An aspartate on a β-strand stood out in this site, surrounded by aliphatic side chains, a tyrosine and a lysine, with a glycine-containing loop further along. The target was a secretion system C-terminal sorting domain-containing protein from Cecembia lonarensis, and the binder was a nanobody, numbered sequentially.

Target: MVYQDGSNLLSSIVAIKVLERPEPIITLGYVLKENQNSHLNSVQLDVNFKHLKTPVQQVAFYVNDVFLGSSNSFPFTYIWDYVLPGSYRVKAIATDDFGGELVSDYIMVEIDQPNATQEEQGPLLINYSIGPNPTLDYLNLLFDSLESGWDIEVDIIGMSGDQAESYRTIMIGNEVTLDLGHLRPGSYLIYLKGSQKQFPVKRFVKR

Starting binder: DVQLVESGGGLVQPGGSLRLSCAASESISSSDIMAWYRQGPGEQRELVAVIFSGGALEYADSVKGRFTISRDNAKNMVYLLMSNLRPEDTAVYYCNRRGINPWGQGTQVTVSS

Computed backbone of the complex, before any changes:
Amino acid sequence: MVYQDGSNLLSSIVAIKVLERPEPIITLGYVLKENQNSHLNSVQLDVNFKHLKTPVQQVAFYVNDVFLGSSNSFPFTYIWDYVLPGSYRVKAIATDDFGGELVSDYIMVEIDQPNATQEEQGPLLINYSIGPNPTLDYLNLLFDSLESGWDIEVDIIGMSGDQAESYRTIMIGNEVTLDLGHLRPGSYLIYLKGSQKQFPVKRFVKR
Amino acid sequence: DVQLVESGGGLVQPGGSLRLSCAASESISSSDIMAWYRQGPGEQRELVAVIFSGGALEYADSVKGRFTISRDNAKNMVYLLMSNLRPEDTAVYYCNRRGINPWGQGTQVTVSS
């Protein structure tokens, strides 16, 4: 159609075919870190950008669609501490000062438990039952164990926050009997810890 | 004793998210039991989440799968990450160590459209 000013228009048309700009991209990654003060992992979350049009002012991180935290300065790293074993969907949202957002794809963060069949380097999980529940003065703990004489730390915390206590006791046979006569009526959690041993948290009602 | 200050509350729509923070005035030991409680209008205070000594976690049934408790020992911080918030999550939220520290003022979370 138009060649009347000729060469300039044809050059412009050819250049247009090449000039599509790539869309901005944010890429989310992670690195596992051991926490020296816990049996639980820490996860370092990192982001990389390509083809940014505006400076990033904040990166917000989401785990299973829950806001985890944000970073407001380069390199926009975030440390996620005390992560339980499990599978998590993580995404990042970068924002600029103009209300623009750039959303990453989800990544899966897999936190494994130690392989108990491969080695016994971590704490041994010992099952137990409690009763009676509700209880009046005494709570009996019956352990799934053939051993005796374990030192056990006991943490008890009230569901309404009125009472908490910690003390040590000794398993005799495969049982522990706790004198809870001093506790007010209510719902409680009990947590037990032993040397190289872990126990499930239990809930009981004190009458 | 360690002073604990809660923050991060606010007004949010149903389905929204918030992160509550608990700042400690001095170092919190990894062996300390740290917990979040909440008290709604006309209700008794209830446990929301707890980190036991040694790192074990427990949650109230009403918040399992929606709330996550965590701690940052380097910053002396404990967090409560709340998602998919519902009107019944409206409450003053309190951070507490072992349930024996005096209660602070808490931080208000209001879930309303």

All structures and outcomes were computed, and none was confirmed by experiment.

Initially, the binder's Phe52 in CDR2 lay across target Ile157, Leu189, Tyr191 and Val201. Its framework residues Tyr37, Leu47 and Trp103 met the target between Gly158 and Gly161.

## Step 1: S53H+G55S

Binder Ser53 hydrogen-bonded to target Asp155, while Gly55 had no steady contact. The S53H+G55S variant was predicted to bind far more weakly than the starting design. No reliable pose emerged. Histidine may have been too bulky to replace the hydroxyl, or the CDR2 turn may have needed glycine.

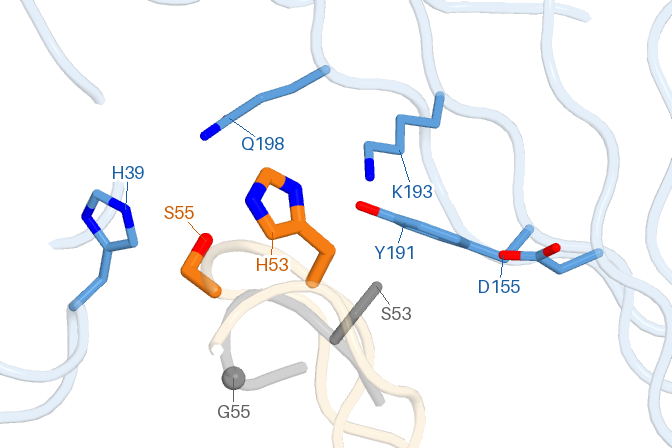
S53H+G55S near target Asp155, Tyr191 and Lys193, with old side chains gray, new ones orange and target residues blue. The close-ups each come from a single predicted structure, whose polar contacts are dashed; the text goes by what most predictions agree on, which may be fewer bonds.

## Step 2: S53G+E58D+R98F

Besides Ser53's bond to Asp155, the binder's Glu58 rested on target Val201 and its Arg98 grazed Ala164. With these changes swapped in, the binder ended up much weaker in prediction. Its placement was uncertain. Glycine has no side chain to offer Asp155, a plausible but unisolated cause.

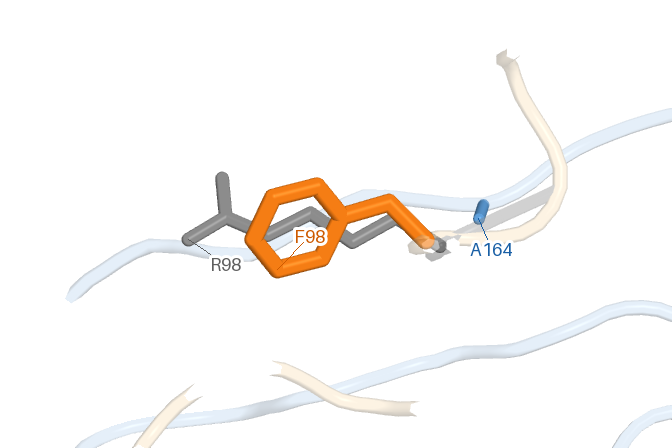
R98F beside target Ala164.

## Step 3: I33Y+A35F+S53N

In CDR1, Ile33 lay against target Asp155 and Ala35 brushed Ile157, while Ser53 supplied its hydrogen bond. After the changes, predicted affinity was far lower. The complex could not be placed confidently, perhaps because two aromatic rings crowded the target strand.

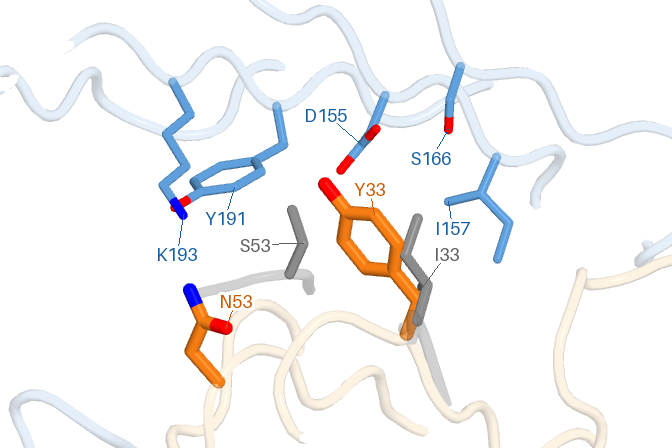
I33Y+S53N near target Asp155, Ile157 and Ser166.

## Step 4: S53N+A56I+L57R

Binder Ser53 bonded to Asp155, Ala56 touched target Tyr191, and Leu57 had no lasting contact. The combination was expected to weaken binding. Again there was no dependable pose. Asparagine can donate hydrogen bonds, but its longer reach may have suited Asp155 poorly.

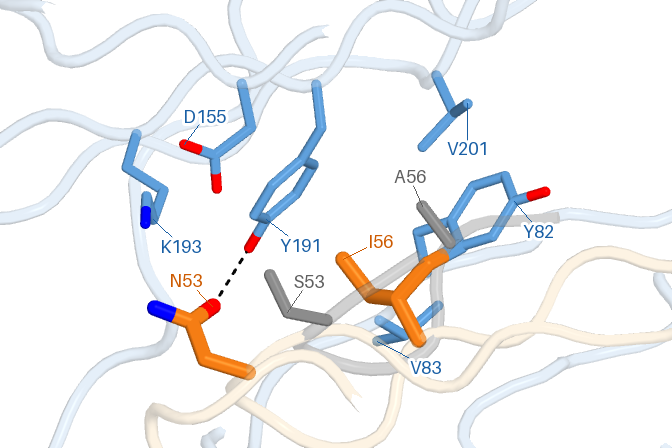
A56I+S53N near target Asp155, Tyr191 and Val201.

## Step 5: S30N+E58A

Binder Ser30 made no steady contact, and Glu58 lay on target Val201. Under S30N+E58A, modelled binding was essentially unaffected, and the starting design remained the running best. The pose shifted, with Asn30 still free and Ala58 skimming target Tyr82, Leu189 and Val201. The glutamate's charge was apparently dispensable.

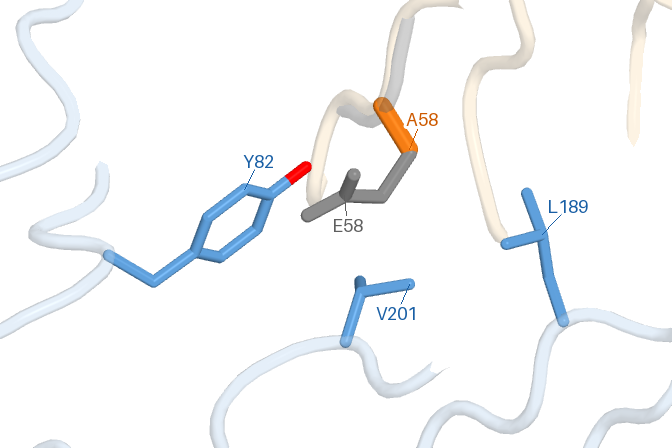
E58A near target Tyr82, Leu189 and Val201.

## Step 6: A56Y+I100G

Binder Ala56 touched target Tyr191, and Ile100 in CDR3 only grazed Ala164. This binder was computed to bind more strongly and became the running best.

In a shifted pose, Tyr56 covered both Tyr191 and Val201, and Gly100 formed a backbone-to-backbone hydrogen bond with target Gly161. Binder Arg45 gained a hydrogen bond to the target's Ser160 backbone and a salt bridge with Asp162. The ring probably buried more nonpolar surface while glycine let CDR3 approach the loop, although their shares could not be separated.

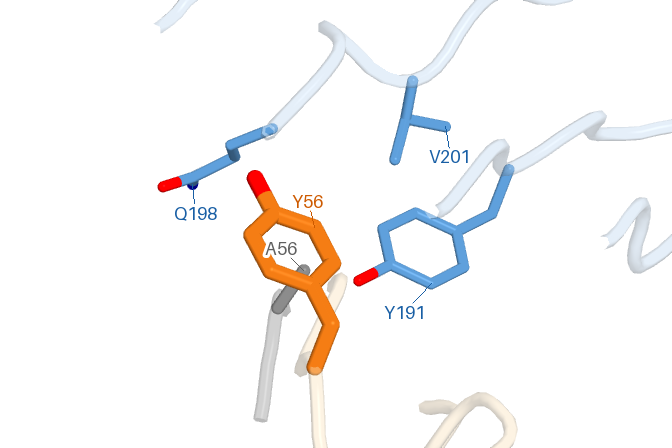
A56Y with target Tyr191, Gln198 and Val201.

## Step 7: F52V+Y56R

Binder Phe52 now spanned target Asp155, Ile157, Leu189, Tyr191 and Val201, sharing the last two with Tyr56. The variant was a far weaker predicted binder than the running best. It had no credible pose. Removing both rings likely uncovered the hydrophobic patch while bringing a charge next to it.

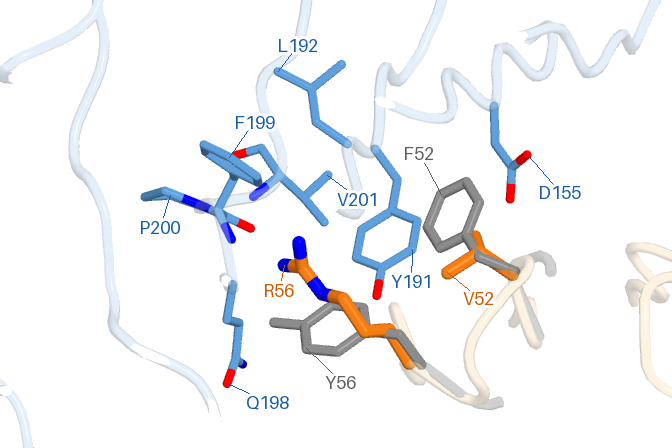
F52V+Y56R near target Asp155, Tyr191 and Val201.

## Step 8: V50Y+F52S

Binder Val50 lightly touched target Ile157 and Leu189, beside the patch under Phe52. With V50Y+F52S, the binder ended up far weaker in the model. Its position was unresolved. Serine could hardly fill the phenyl ring's place, and a tyrosine nearby apparently did not compensate.

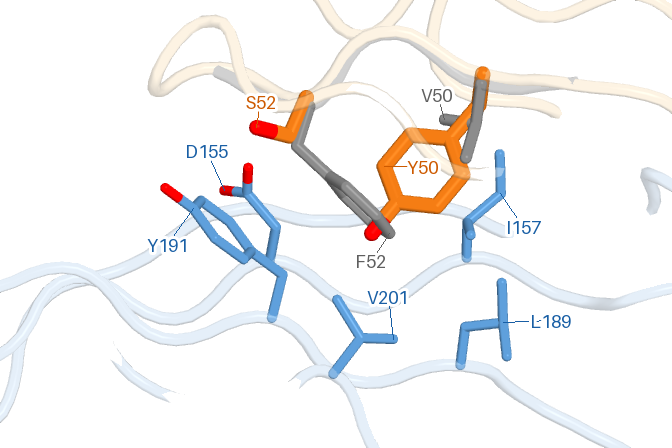
V50Y+F52S near target Ile157, Leu189 and Tyr191.

## Step 9: F52Y+G99R

Binder Phe52 covered the same patch, and Gly99 skimmed the target from Gly161 to Ala164. After F52Y+G99R, computed affinity was much lower. No firm pose resulted. The added hydroxyl may have been buried without a partner, or arginine may have crowded the loop.

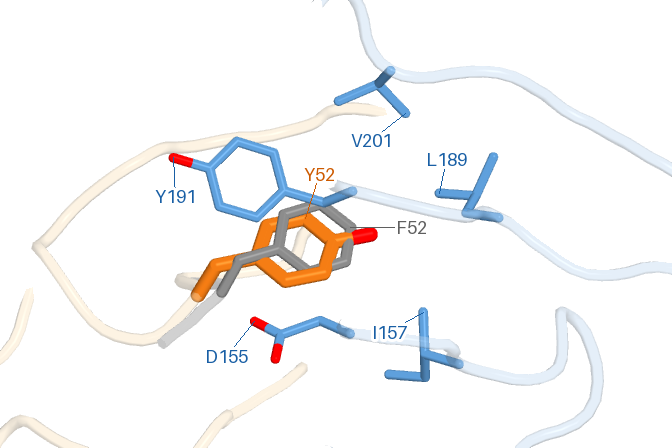
F52Y near target Ile157, Leu189, Tyr191 and Val201.

## Step 10: S30E+S53T

Binder Ser30 had no steady partner, while Ser53 bonded to target Asp155 through both side chain and backbone. S30E+S53T was expected to improve binding and was carried forward.

The pose moved, and binder Arg45 lost its salt bridge. Thr53 kept the bonds to Asp155, pressed against that residue and added hydrogen bonds to target Lys193. Threonine probably helped by retaining the hydroxyl while adding a methyl group. Glu30 made no stable contact, though an indirect contribution remained possible.

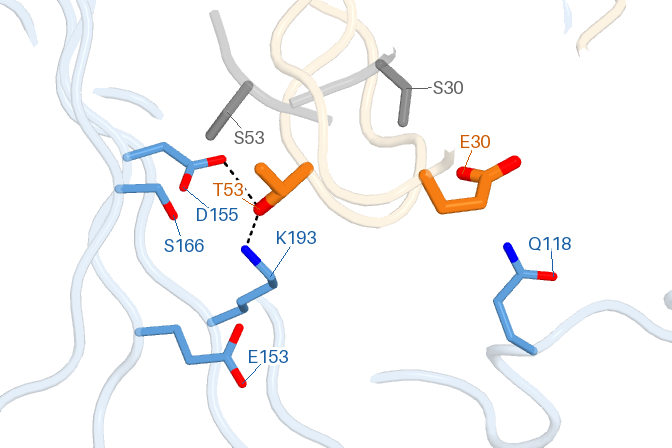
S30E+S53T near target Glu153, Asp155 and Lys193.

## Step 11: E30K+I33V

Binder Glu30 was free of steady contacts, and Ile33 rested on target Asp155. Under these changes, predicted binding was far worse. The pose was unreliable. Shortening Ile33 may have loosened its packing, or lysine may have lost a longer-range electrostatic benefit.

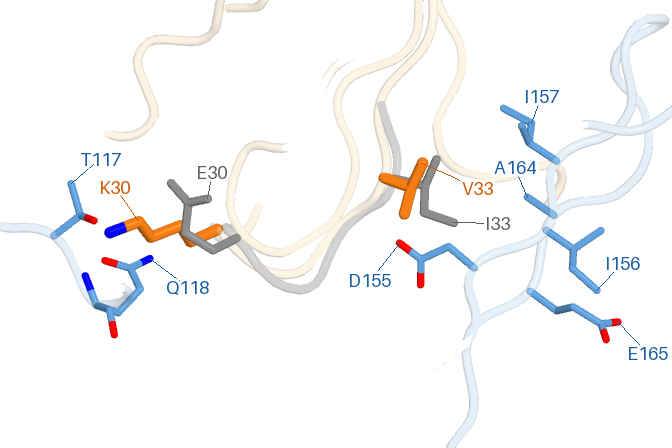
E30K+I33V near target Gln118, Asp155 and Ile157.

## Step 12: E58L+Y59E+R98N

Binder Glu58 lay on target Val201, Tyr59 had no steady contact, and Arg98 brushed Gln163 and Ala164. This variant was modelled as binding more strongly and became the running best.

After a shift in pose, Leu58 sat on Val201, Glu59 remained free and Asn98 grazed Ala164. Leucine plausibly suited valine better than a carboxylate did, but the nearly unchanged contacts left the gain largely unexplained.

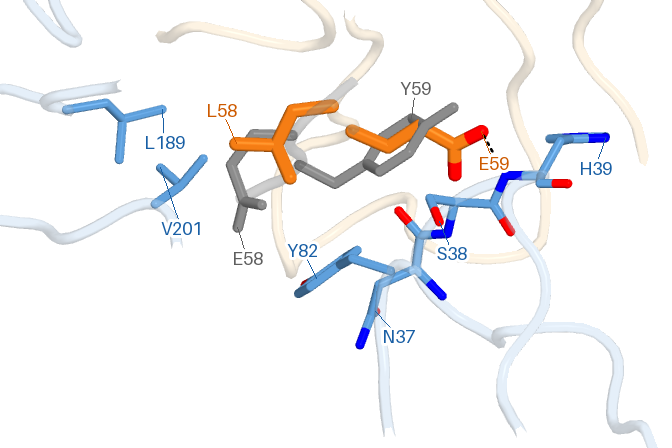
E58L+Y59E near target Tyr82, Leu189 and Val201.

## Step 13: T53S+Y56I

Binder Thr53 bonded to target Asp155 and Lys193 and packed against the former, while Tyr56 covered Tyr191 and Val201. The variant was a much weaker predicted binder than the running best.

Ser53 retained hydrogen bonds to both partners but lost the packing. Ile56 kept Tyr191, left Val201 and met target Leu40 and Leu84. The loss therefore seemed to reflect poorer packing at one or both positions.

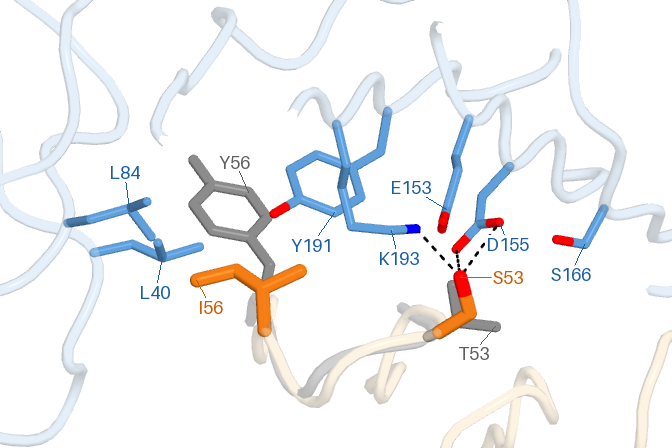
T53S+Y56I near target Leu40, Leu84, Asp155, Tyr191 and Lys193.

## Step 14: A35M+V50M+T53E

Binder Ala35 brushed target Ile157, Val50 packed against it, and Thr53 held Asp155 and Lys193. With all three replaced, the binder ended up far weaker by prediction. It could not be positioned with confidence. Glutamate was likely repelled by Asp155, and two methionines may have overfilled the space around Ile157.

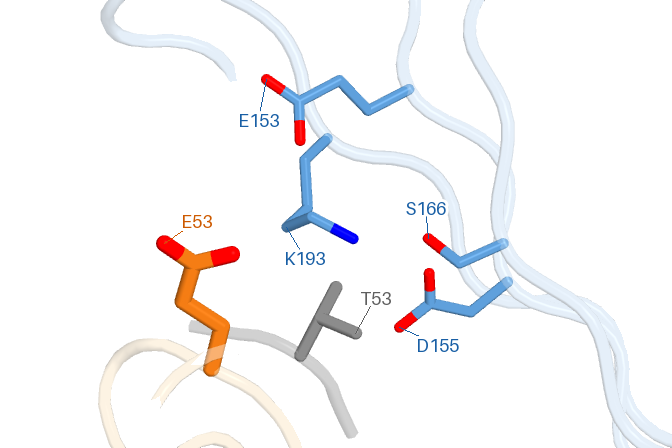
T53E near target Glu153, Asp155 and Lys193.

## Step 15: V50E+Y56F

Binder Val50 rested on target Ile157, and Tyr56 on Tyr191 and Val201. After V50E+Y56F, expected affinity was far lower. No trustworthy pose was found. Burying a carboxylate against isoleucine seemed the likelier cause, although removal of the tyrosine hydroxyl was not tested alone.

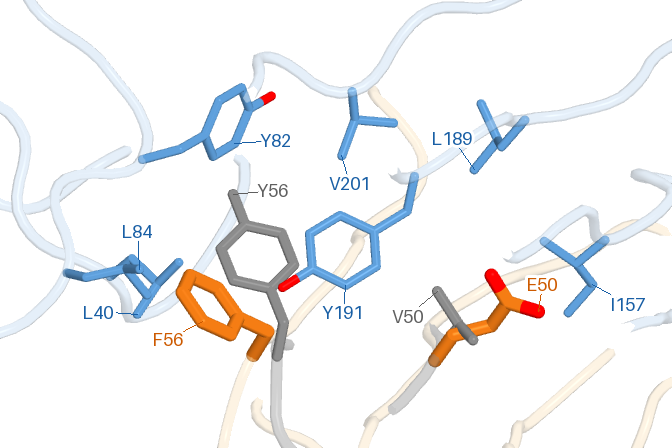
V50E+Y56F near target Ile157, Leu189, Tyr191 and Val201.

## The final design and the target's preferences

The overall best came from step 12 and carried S30E+S53T+A56Y+E58L+Y59E+R98N+I100G. It was predicted to bind far better than the start, through a confidently modelled interface that included the salt bridge from binder Arg45 to target Asp162.

Final binder: DVQLVESGGGLVQPGGSLRLSCAASESISESDIMAWYRQGPGEQRELVAVIFTGGYLLEADSVKGRFTISRDNAKNMVYLLMSNLRPEDTAVYYCNRNGGNPWGQGTQVTVSS

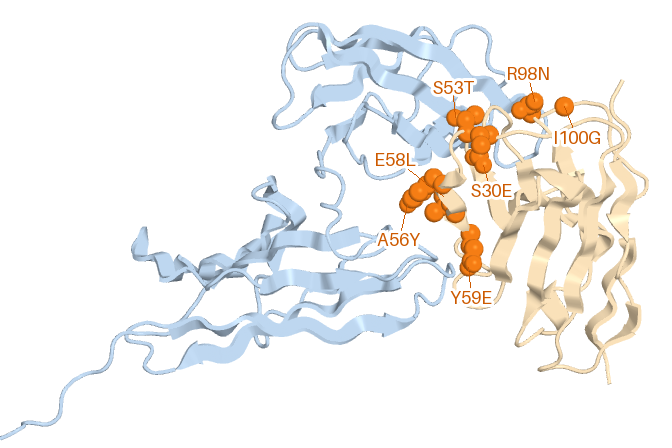
The final complex, with the target pale blue, the binder pale orange and side chains differing from the start as orange spheres.

The predictions favored a small hydroxyl side chain at binder position 53, preferably threonine, facing target Asp155 and Lys193, with Ile33 packed alongside. Over the target's Ile157, Leu189, Tyr191 and Val201, they favored a largely nonpolar cover of Val50, Phe52, Tyr56 and Leu58, with position 58 tolerating some variety. Target residues Gly158 to Asp162 were held mainly through their backbone, by binder Tyr37, Arg45, Leu47 and Gly100, with Trp103 resting on Gly161.

The predictions disfavored variants that replaced Phe52 or Ile33, removed the hydroxyl at 53, put bulk at 35 or 99, or put bulk or charge at 50. Because changes always came in groups, each of these preferences remained an inference.